Side-chain swaps in a minibinder against Phage Tail Protein X

The starting design is an 87-residue minibinder modelled against Phage Tail Protein X from Pasteurellales. It pairs its last strand with a strand near the target's C-terminus and lays neighbouring strands and loops across the target's helices.

Target sequence: MRTVTANQNDTLDLVVYRYFGDQQGLVEQCLELNPKLANQILLQAGQKVILPTVKVKQPTKQTIQLWS

Starting design: SRTVTFRSGNRITIRYDDGYLVFTRDDEERRVPVSPEDAETVFDLVEELQRLNRLRLEREGVRVYLFTYYMVIILPDGTRIYVRAAN

Folding the sequences together gives this model.
């Protein structure tokens, strides 16, 4: 389990991008690991964020990309 | 028709047209086949997410995430729709 800290006014997208670069699927995974953040559009400096583990790609029923 | 405003300030519109959710960004349209029932739930969730300043809501097997640079809609059959706010 890896935990990092947010900078002032980070969004969850930005935290995930900072550590992983690739955003598809990881931001929502991260939110599910940090359910208290569902109401925090802007994070405070020092907020701990549990990062997801990059997993082997799993089959999905269908993924549709609108403007990739 | 609903306007979705991402935290980035970028906006798209979503409407329902004869069996499709129709997403419009910068005068480009994209269509996704969605049942009327699921589309109604999507509209309700998008509106509520923005009103409550939440990142995620789920109802009736539909889940919607609204982030800074993209939105994810997950339909009850497991279909995932990723919508980028901007390039």
């Amino acid at each position: 389990m890896r935990t990092v800290t947010a900078n002032q006014n980070d969004t969850l997208d930005l935290v995930v991008y900072r550590y992983f670069g690739d955003q598809q699927g990881l931001v929502e995974q991260c939110l599910e690991l940090n359910p208290k953040l569902a109401n925090q559009i802007l994070l405070q400096a020092g907020q701990k964020v549990i990062l997801p583990t990059v997993k082997v790609k799993q089959p999905t029923k269908q993924t549709i990309q609108l403007w990739s | 028709s609903r306007t979705v405003t991402f935290r980035s300030g970028n906006r798209i519109t979503i409407r329902y047209d004869d069996g499709y959710l129709v997403f419009t960004r910068d005068d480009e349209e994209r269509r996704v086949p969605v049942s009327p029932e699921d589309a109604e739930t999507v509209f309700d969730l998008v509106e509520e997410l923005q009103r409550l300043n939440r990142l995620r809501l789920e109802r009736e097997g539909v889940r919607v995430y609204l982030f800074t640079y993209y939105m994810v809609i997950i339909l009850p059959d497991g279909t995932r729709i990723y919508v980028r706010a901007a390039n």

In the strand pairing, binder Arg80, Tyr82 and Arg84 form backbone hydrogen bonds with target Gln62, Ile64 and Leu66. Binder side chains including Phe23, Ile81 and Val83 gather around target Leu66 and Trp67. On the helical face, binder Leu55 and Phe67 lie against target Leu31, binder Thr68 hydrogen-bonds to target Asp13, and binder arginines form salt bridges with target Glu28 and Glu32. All structures and binding outcomes here are computed predictions, not measurements. Each variant carries swaps in the binder and is compared with its parent, the incumbent, meaning the best design so far.

1. In p.Arg56Met/p.Thr68Ser/p.Asp77Ser, the original Arg56 contacts target Leu31 and forms a salt bridge with target Glu32, Thr68 hydrogen-bonds to target Thr11 and Asp13, and Asp77 grazes target Lys61. The variant ranks about level with the incumbent and is not kept. Met56 gives up the salt bridge, while Ser68 retains the hydrogen bonds and Ser77 stays peripheral. The hydroxyl shared by serine and threonine probably preserves the role of position 68.

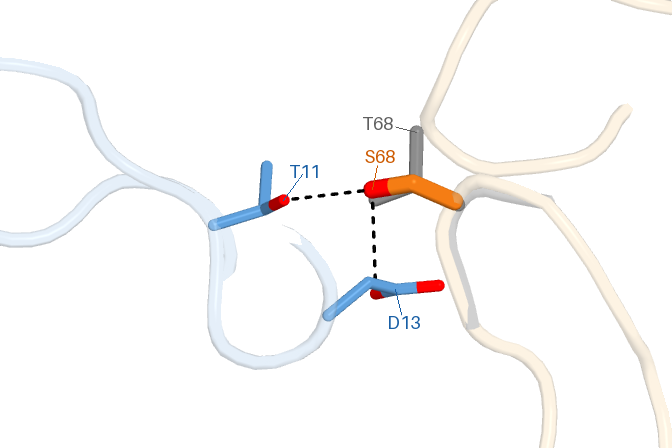
Close-up of p.Thr68Ser, with the old side chain in gray, the new one in orange and target Thr11 and Asp13 in blue. Dashes in these pictures mark polar contacts in a single prediction; the discussion ignores those that don't recur across predictions.

2. The swap p.Leu49Ala shortens a binder helix residue that has no lasting contact with the target. It ranks lower. Ala49 is likewise out of contact, but binder Thr68 and Tyr69 no longer nestle against target Asp13. Leucine may support the binder's own fold, although the contacts do not establish this.

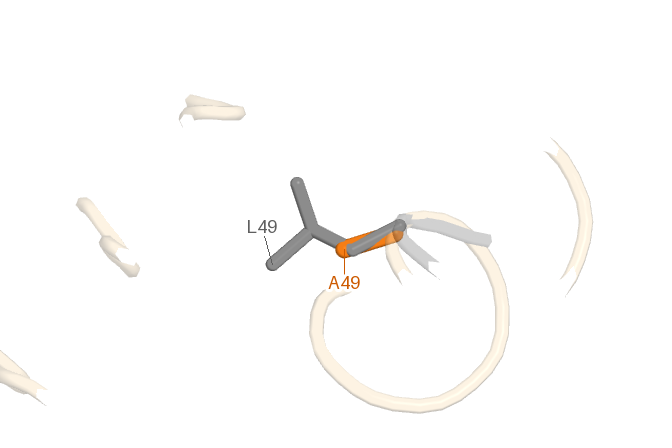
Close-up of p.Leu49Ala, with no target residue near enough to be drawn.

3. Variant p.Arg54Met/p.Arg56Met/p.Asp77Ser replaces a loop arginine that hydrogen-bonds to target Asn39, along with the residues facing target Glu32 and Lys61. The ranking is essentially unchanged, and the incumbent stays. Both methionines only skim the target, and Ser77 makes no stable contact. The lost hydrogen bond and salt bridge appear dispensable, perhaps because water competes for such polar partners.

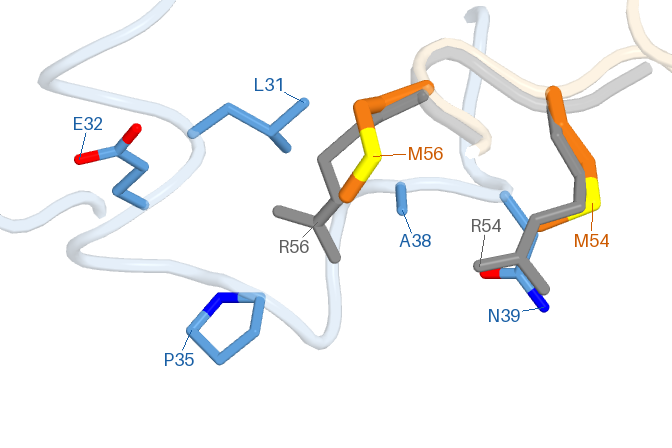
Close-up of p.Arg54Met/p.Arg56Met with target Leu31, Glu32, Ala38 and Asn39.

4. With p.Phe67Tyr, a hydroxyl is added to a loop ring that rests against target Asp13, Val27, Glu28 and Leu31. This variant ranks lower than the incumbent. Tyr67 gains a hydrogen bond to target Glu28 but leaves target Leu31, as does binder Leu55, and binder Tyr65 loses its hydrogen bond to target Glu32. Accommodating the hydroxyl seems to disturb a hydrophobic cluster worth more than the new bond.

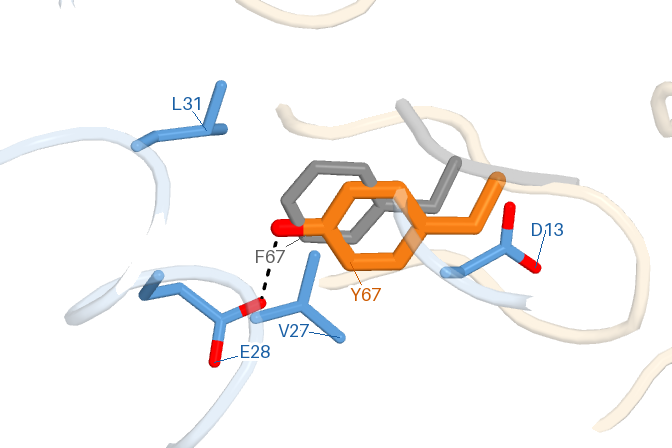
Close-up of p.Phe67Tyr with target Asp13, Val27, Glu28 and Leu31.

5. In p.Arg7Ile/p.Phe67Trp/p.Thr68Tyr, the same ring changes together with Arg7, which touches target Ile41, and Thr68, the partner of target Thr11 and Asp13. The result ranks far lower. Ile7 adds contact with target Thr11, and Trp67 reaches target Leu12 but leaves target Glu28. Tyr68 keeps the backbone hydrogen bond to target Asp13 while losing the side-chain ones. Adjacent bulky rings may fit this site poorly, but no swap is tested alone.

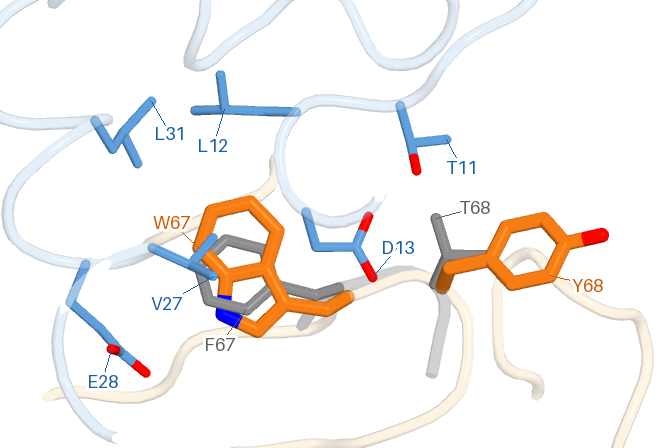
Close-up of p.Phe67Trp/p.Thr68Tyr with target Thr11, Leu12, Asp13, Val27, Glu28 and Leu31.

6. Variant p.Arg56Trp/p.Phe67Leu/p.Ile81Gln alters the arginine paired with target Glu32, the ring beside target Val27 and Leu31, and a strand isoleucine lying against target Leu66. It ranks much lower. Trp56 makes only glancing contact, Leu67 holds only target Val27, and Gln81 shifts to target Ile64. Binder Arg63 and Tyr65 also lose their bonds to target Glu32. Thinner hydrophobic cover on both the helical face and the strand is a plausible cause.

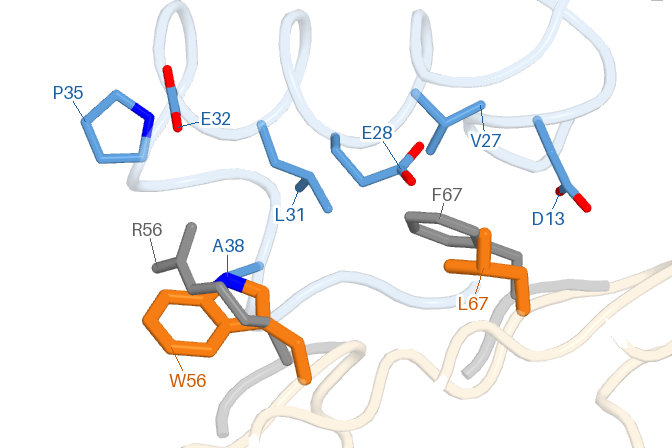
Close-up of p.Arg56Trp/p.Phe67Leu with target Asp13, Val27, Glu28, Leu31, Glu32 and Ala38.

7. The swaps p.Thr24Val/p.Glu40Asp/p.Tyr69Leu affect a threonine that brushes target Trp67, a helix glutamate off the interface, and a loop tyrosine that meets target Asp13. No clear change in rank follows, so none is kept. Val24 and Asp40 remain as uninvolved as their predecessors. Leu69 no longer leans on target Asp13 but keeps the backbone hydrogen bond to it, suggesting that the ring contributes little.

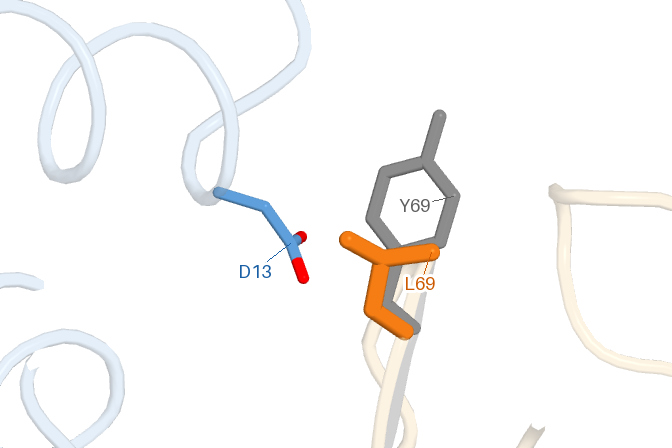
Close-up of p.Tyr69Leu with target Asp13.

8. In p.Ser8Ala/p.Arg56Met/p.Asp77Ser, a loop serine without stable target contact changes alongside the residues facing target Glu32 and Lys61. The variant ranks on a par with the incumbent, which remains. Ala8 stays off the target, Ser77 grazes target Lys61, and Met56 again forfeits the salt bridge. Binder Arg63 still pairs with target Glu32, which may make Arg56 redundant.

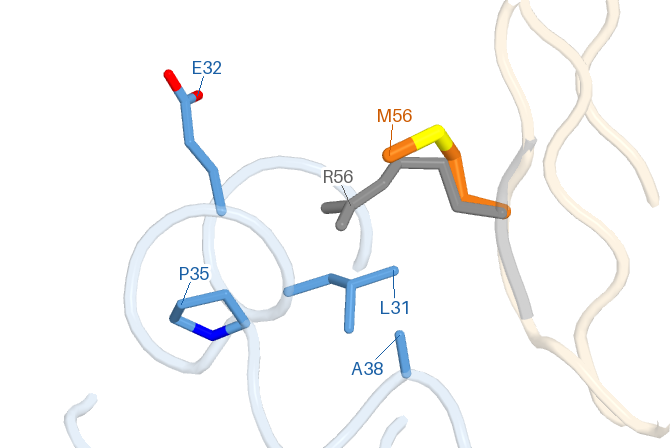
Close-up of p.Arg56Met with target Leu31, Glu32, Pro35 and Ala38.

9. The swap p.Leu55Ile changes a loop residue that sits against target Leu31 and Ala38 and shares a backbone hydrogen bond with the latter. It ranks far lower. Ile55 keeps these contacts and adds target Ile41, while binder Thr68 fits less closely against target Asp13. The contacts do not explain so large a drop. Branching next to the backbone may strain the loop.

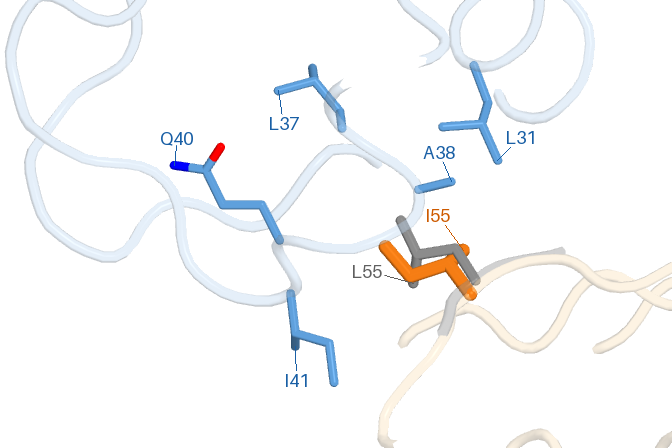
Close-up of p.Leu55Ile with target Leu31, Ala38 and Ile41.

10. With p.Leu55Phe, an aromatic ring replaces the same leucine beside target Leu31 and Ala38. The variant ranks lower. Phe55 additionally reaches target Leu12 and Ile41, and binder Tyr70 gains contacts. However, hydrogen bonds from binder Thr68 to target Thr11 and from binder Tyr69 to target Asp13 disappear. Together with the isoleucine result, this suggests that leucine's shape matters more than added hydrophobic contact.

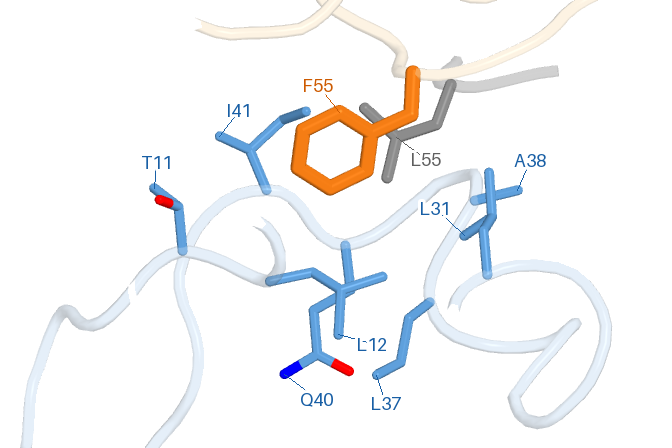
Close-up of p.Leu55Phe with target Thr11, Leu12, Leu31, Ala38 and Ile41.

11. Variant p.Arg7Val replaces the loop arginine that touches target Ile41. It ranks higher and becomes the incumbent, so Val7 is carried forward. Valine still meets target Ile41, and no new contact accounts for the gain. A small nonpolar side chain may suit this hydrophobic neighbour better than a long, charged one.

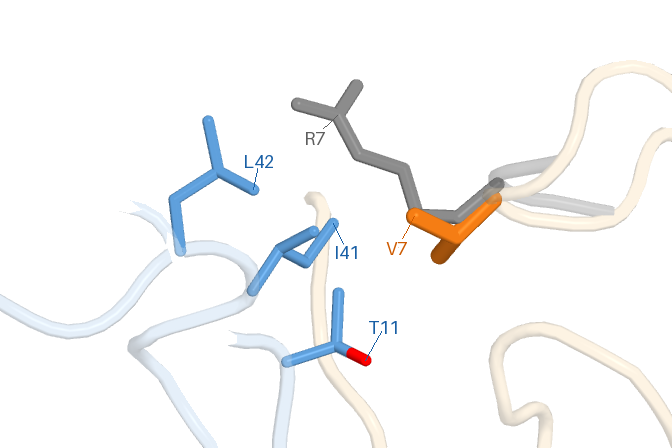
Close-up of p.Arg7Val with target Thr11, Ile41 and Leu42.

12. On its own, p.Arg56Met removes the arginine that contacts target Leu31 and pairs with target Glu32. The rank holds about steady, and the swap is not adopted. Met56 has only a light touch on target Leu31. This isolated test supports the inference that the salt bridge adds little to predicted binding.

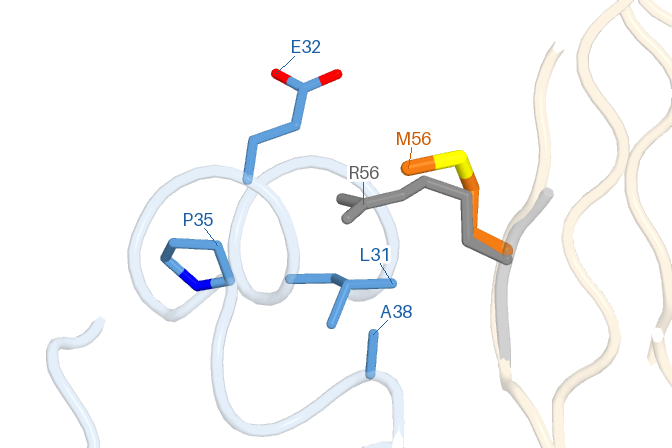
Close-up of p.Arg56Met with target Leu31, Glu32, Pro35 and Ala38.

13. In p.Phe23Arg/p.Arg56Lys/p.Ile81Asn, the outgoing Phe23 covers target Leu66 and Trp67, Arg56 pairs with target Glu32, and Ile81 adjoins target Leu66. This combination ranks far lower. Lys56 preserves the salt bridge, but neither Arg23 nor Asn81 holds target Leu66. Binder Glu28 loses its hydrogen bond to target Trp67, and binder Arg63 its salt bridge. Polar groups around the target's hydrophobic strand are the likely cause, though the swaps' effects cannot be separated.

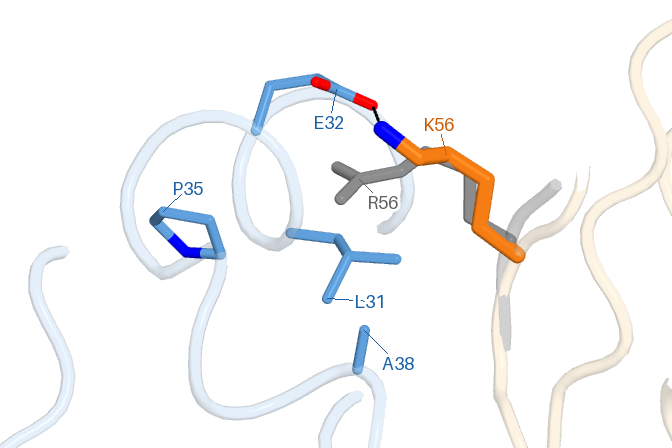
Close-up of p.Arg56Lys with target Leu31, Glu32, Pro35 and Ala38.

14. Variant p.Arg25Met/p.Glu28Ala/p.Leu55Met changes binder residues flanking target Trp67, of which the glutamate hydrogen-bonds to it, and the leucine beside target Leu31 and Ala38. It ranks much lower than the incumbent. Met25 and Ala28 still touch target Trp67, but the hydrogen bond goes, as does binder Arg84's contact with that ring. Met55 keeps leucine's contacts. A looser hold on the tryptophan, the altered shape at position 55, or both could be responsible.

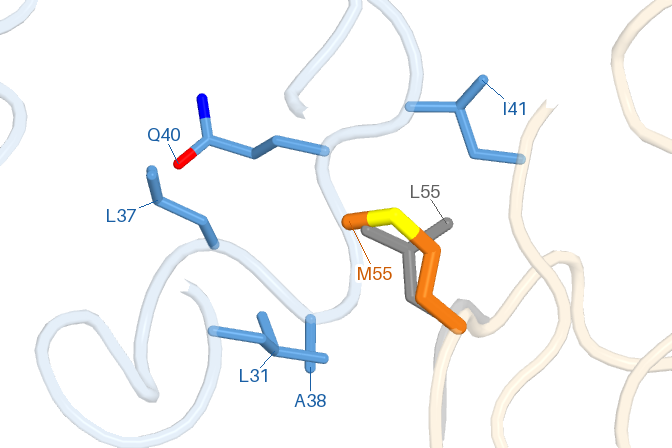
Close-up of p.Leu55Met with target Leu31, Ala38 and Ile41.

15. The swaps p.Asn53Arg/p.Arg56Met/p.Tyr69Pro replace a loop asparagine against target Ile41, the arginine paired with target Glu32, and the tyrosine whose backbone bonds to target Asp13. The variant ranks higher, and all three pass into the new incumbent. Arg53 stays on target Ile41, Met56 skims target Leu31, and Pro69 rests against target Asp13 without the hydrogen bond. Binder Arg54 and Val72 gain contact with target Ala38 and Glu28, respectively, while binder Val7 leaves target Ile41 and binder Tyr65 leaves target Glu32. Since Met56 alone is neutral, the gain probably involves Arg53, Pro69 or both, with proline perhaps stiffening its loop.

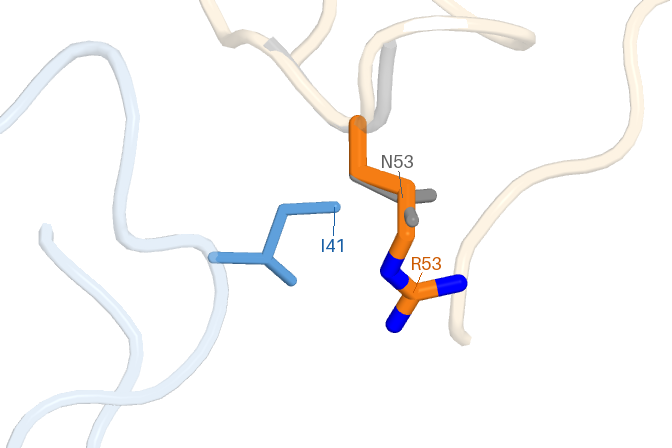
Close-up of p.Asn53Arg with target Ile41.

16. With p.Thr68Leu, a nonpolar residue replaces the threonine that hydrogen-bonds to target Asp13 through both side chain and backbone. The result ranks far lower. Leu68 hardly reaches target Asp13, and binder Pro69 loses it too. Binder Phe67 also parts from target Leu31, and binder Tyr70 loses its bond to target Glu28. A small hydroxyl-bearing residue probably anchors this loop, consistent with the serine and tyrosine variants.

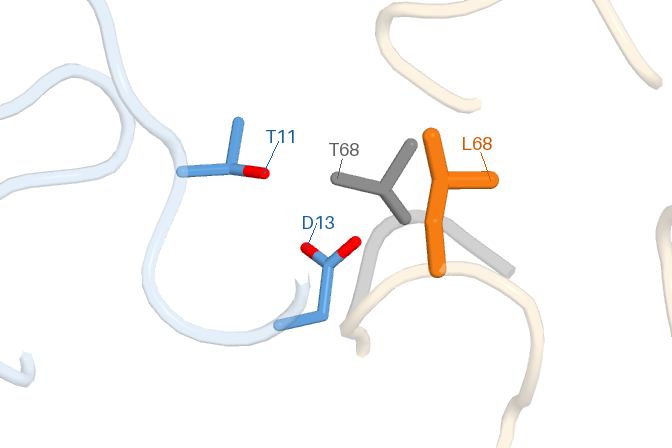
Close-up of p.Thr68Leu with target Thr11 and Asp13.

The best design overall is variant 15, which ranks higher than the start and has a confidently predicted interface. It differs from the start by p.Arg7Val/p.Asn53Arg/p.Arg56Met/p.Tyr69Pro.

Final design: SRTVTFVSGNRITIRYDDGYLVFTRDDEERRVPVSPEDAETVFDLVEELQRLRRLMLEREGVRVYLFTPYMVIILPDGTRIYVRAAN

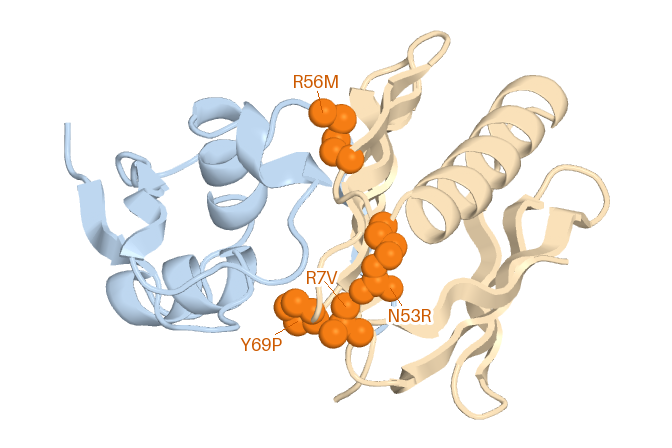
The whole final complex, with the target in pale blue, the binder in pale orange and the side chains that differ from the start as orange spheres.

Against this target, the predictions favor a binder that pairs a strand with target Gln62 to Leu66 and surrounds target Leu66 and Trp67 with nonpolar side chains such as binder Phe23 and Ile81. Variants with polar residues at those positions rank far lower, although each also carries other swaps. On the helical face, the predictions favor leucine at binder position 55 and phenylalanine at 67 around target Leu31, and a small hydroxyl side chain at 68 for target Asp13. The best design also keeps binder Tyr70, Arg80 and Tyr82 bonded to target Glu28, and binder Arg63 to target Glu32, though none of these is varied.

Room for change lies at the edges. Valine is favored over arginine at binder position 7, Arg53 and Pro69 are favored in combination with Met56, and position 56 needs no salt bridge. The predictions argue against reshaping binder Leu55 or Phe67 even conservatively, placing bulk at position 68, or trimming binder Leu49 to alanine, even though it lies off the interface.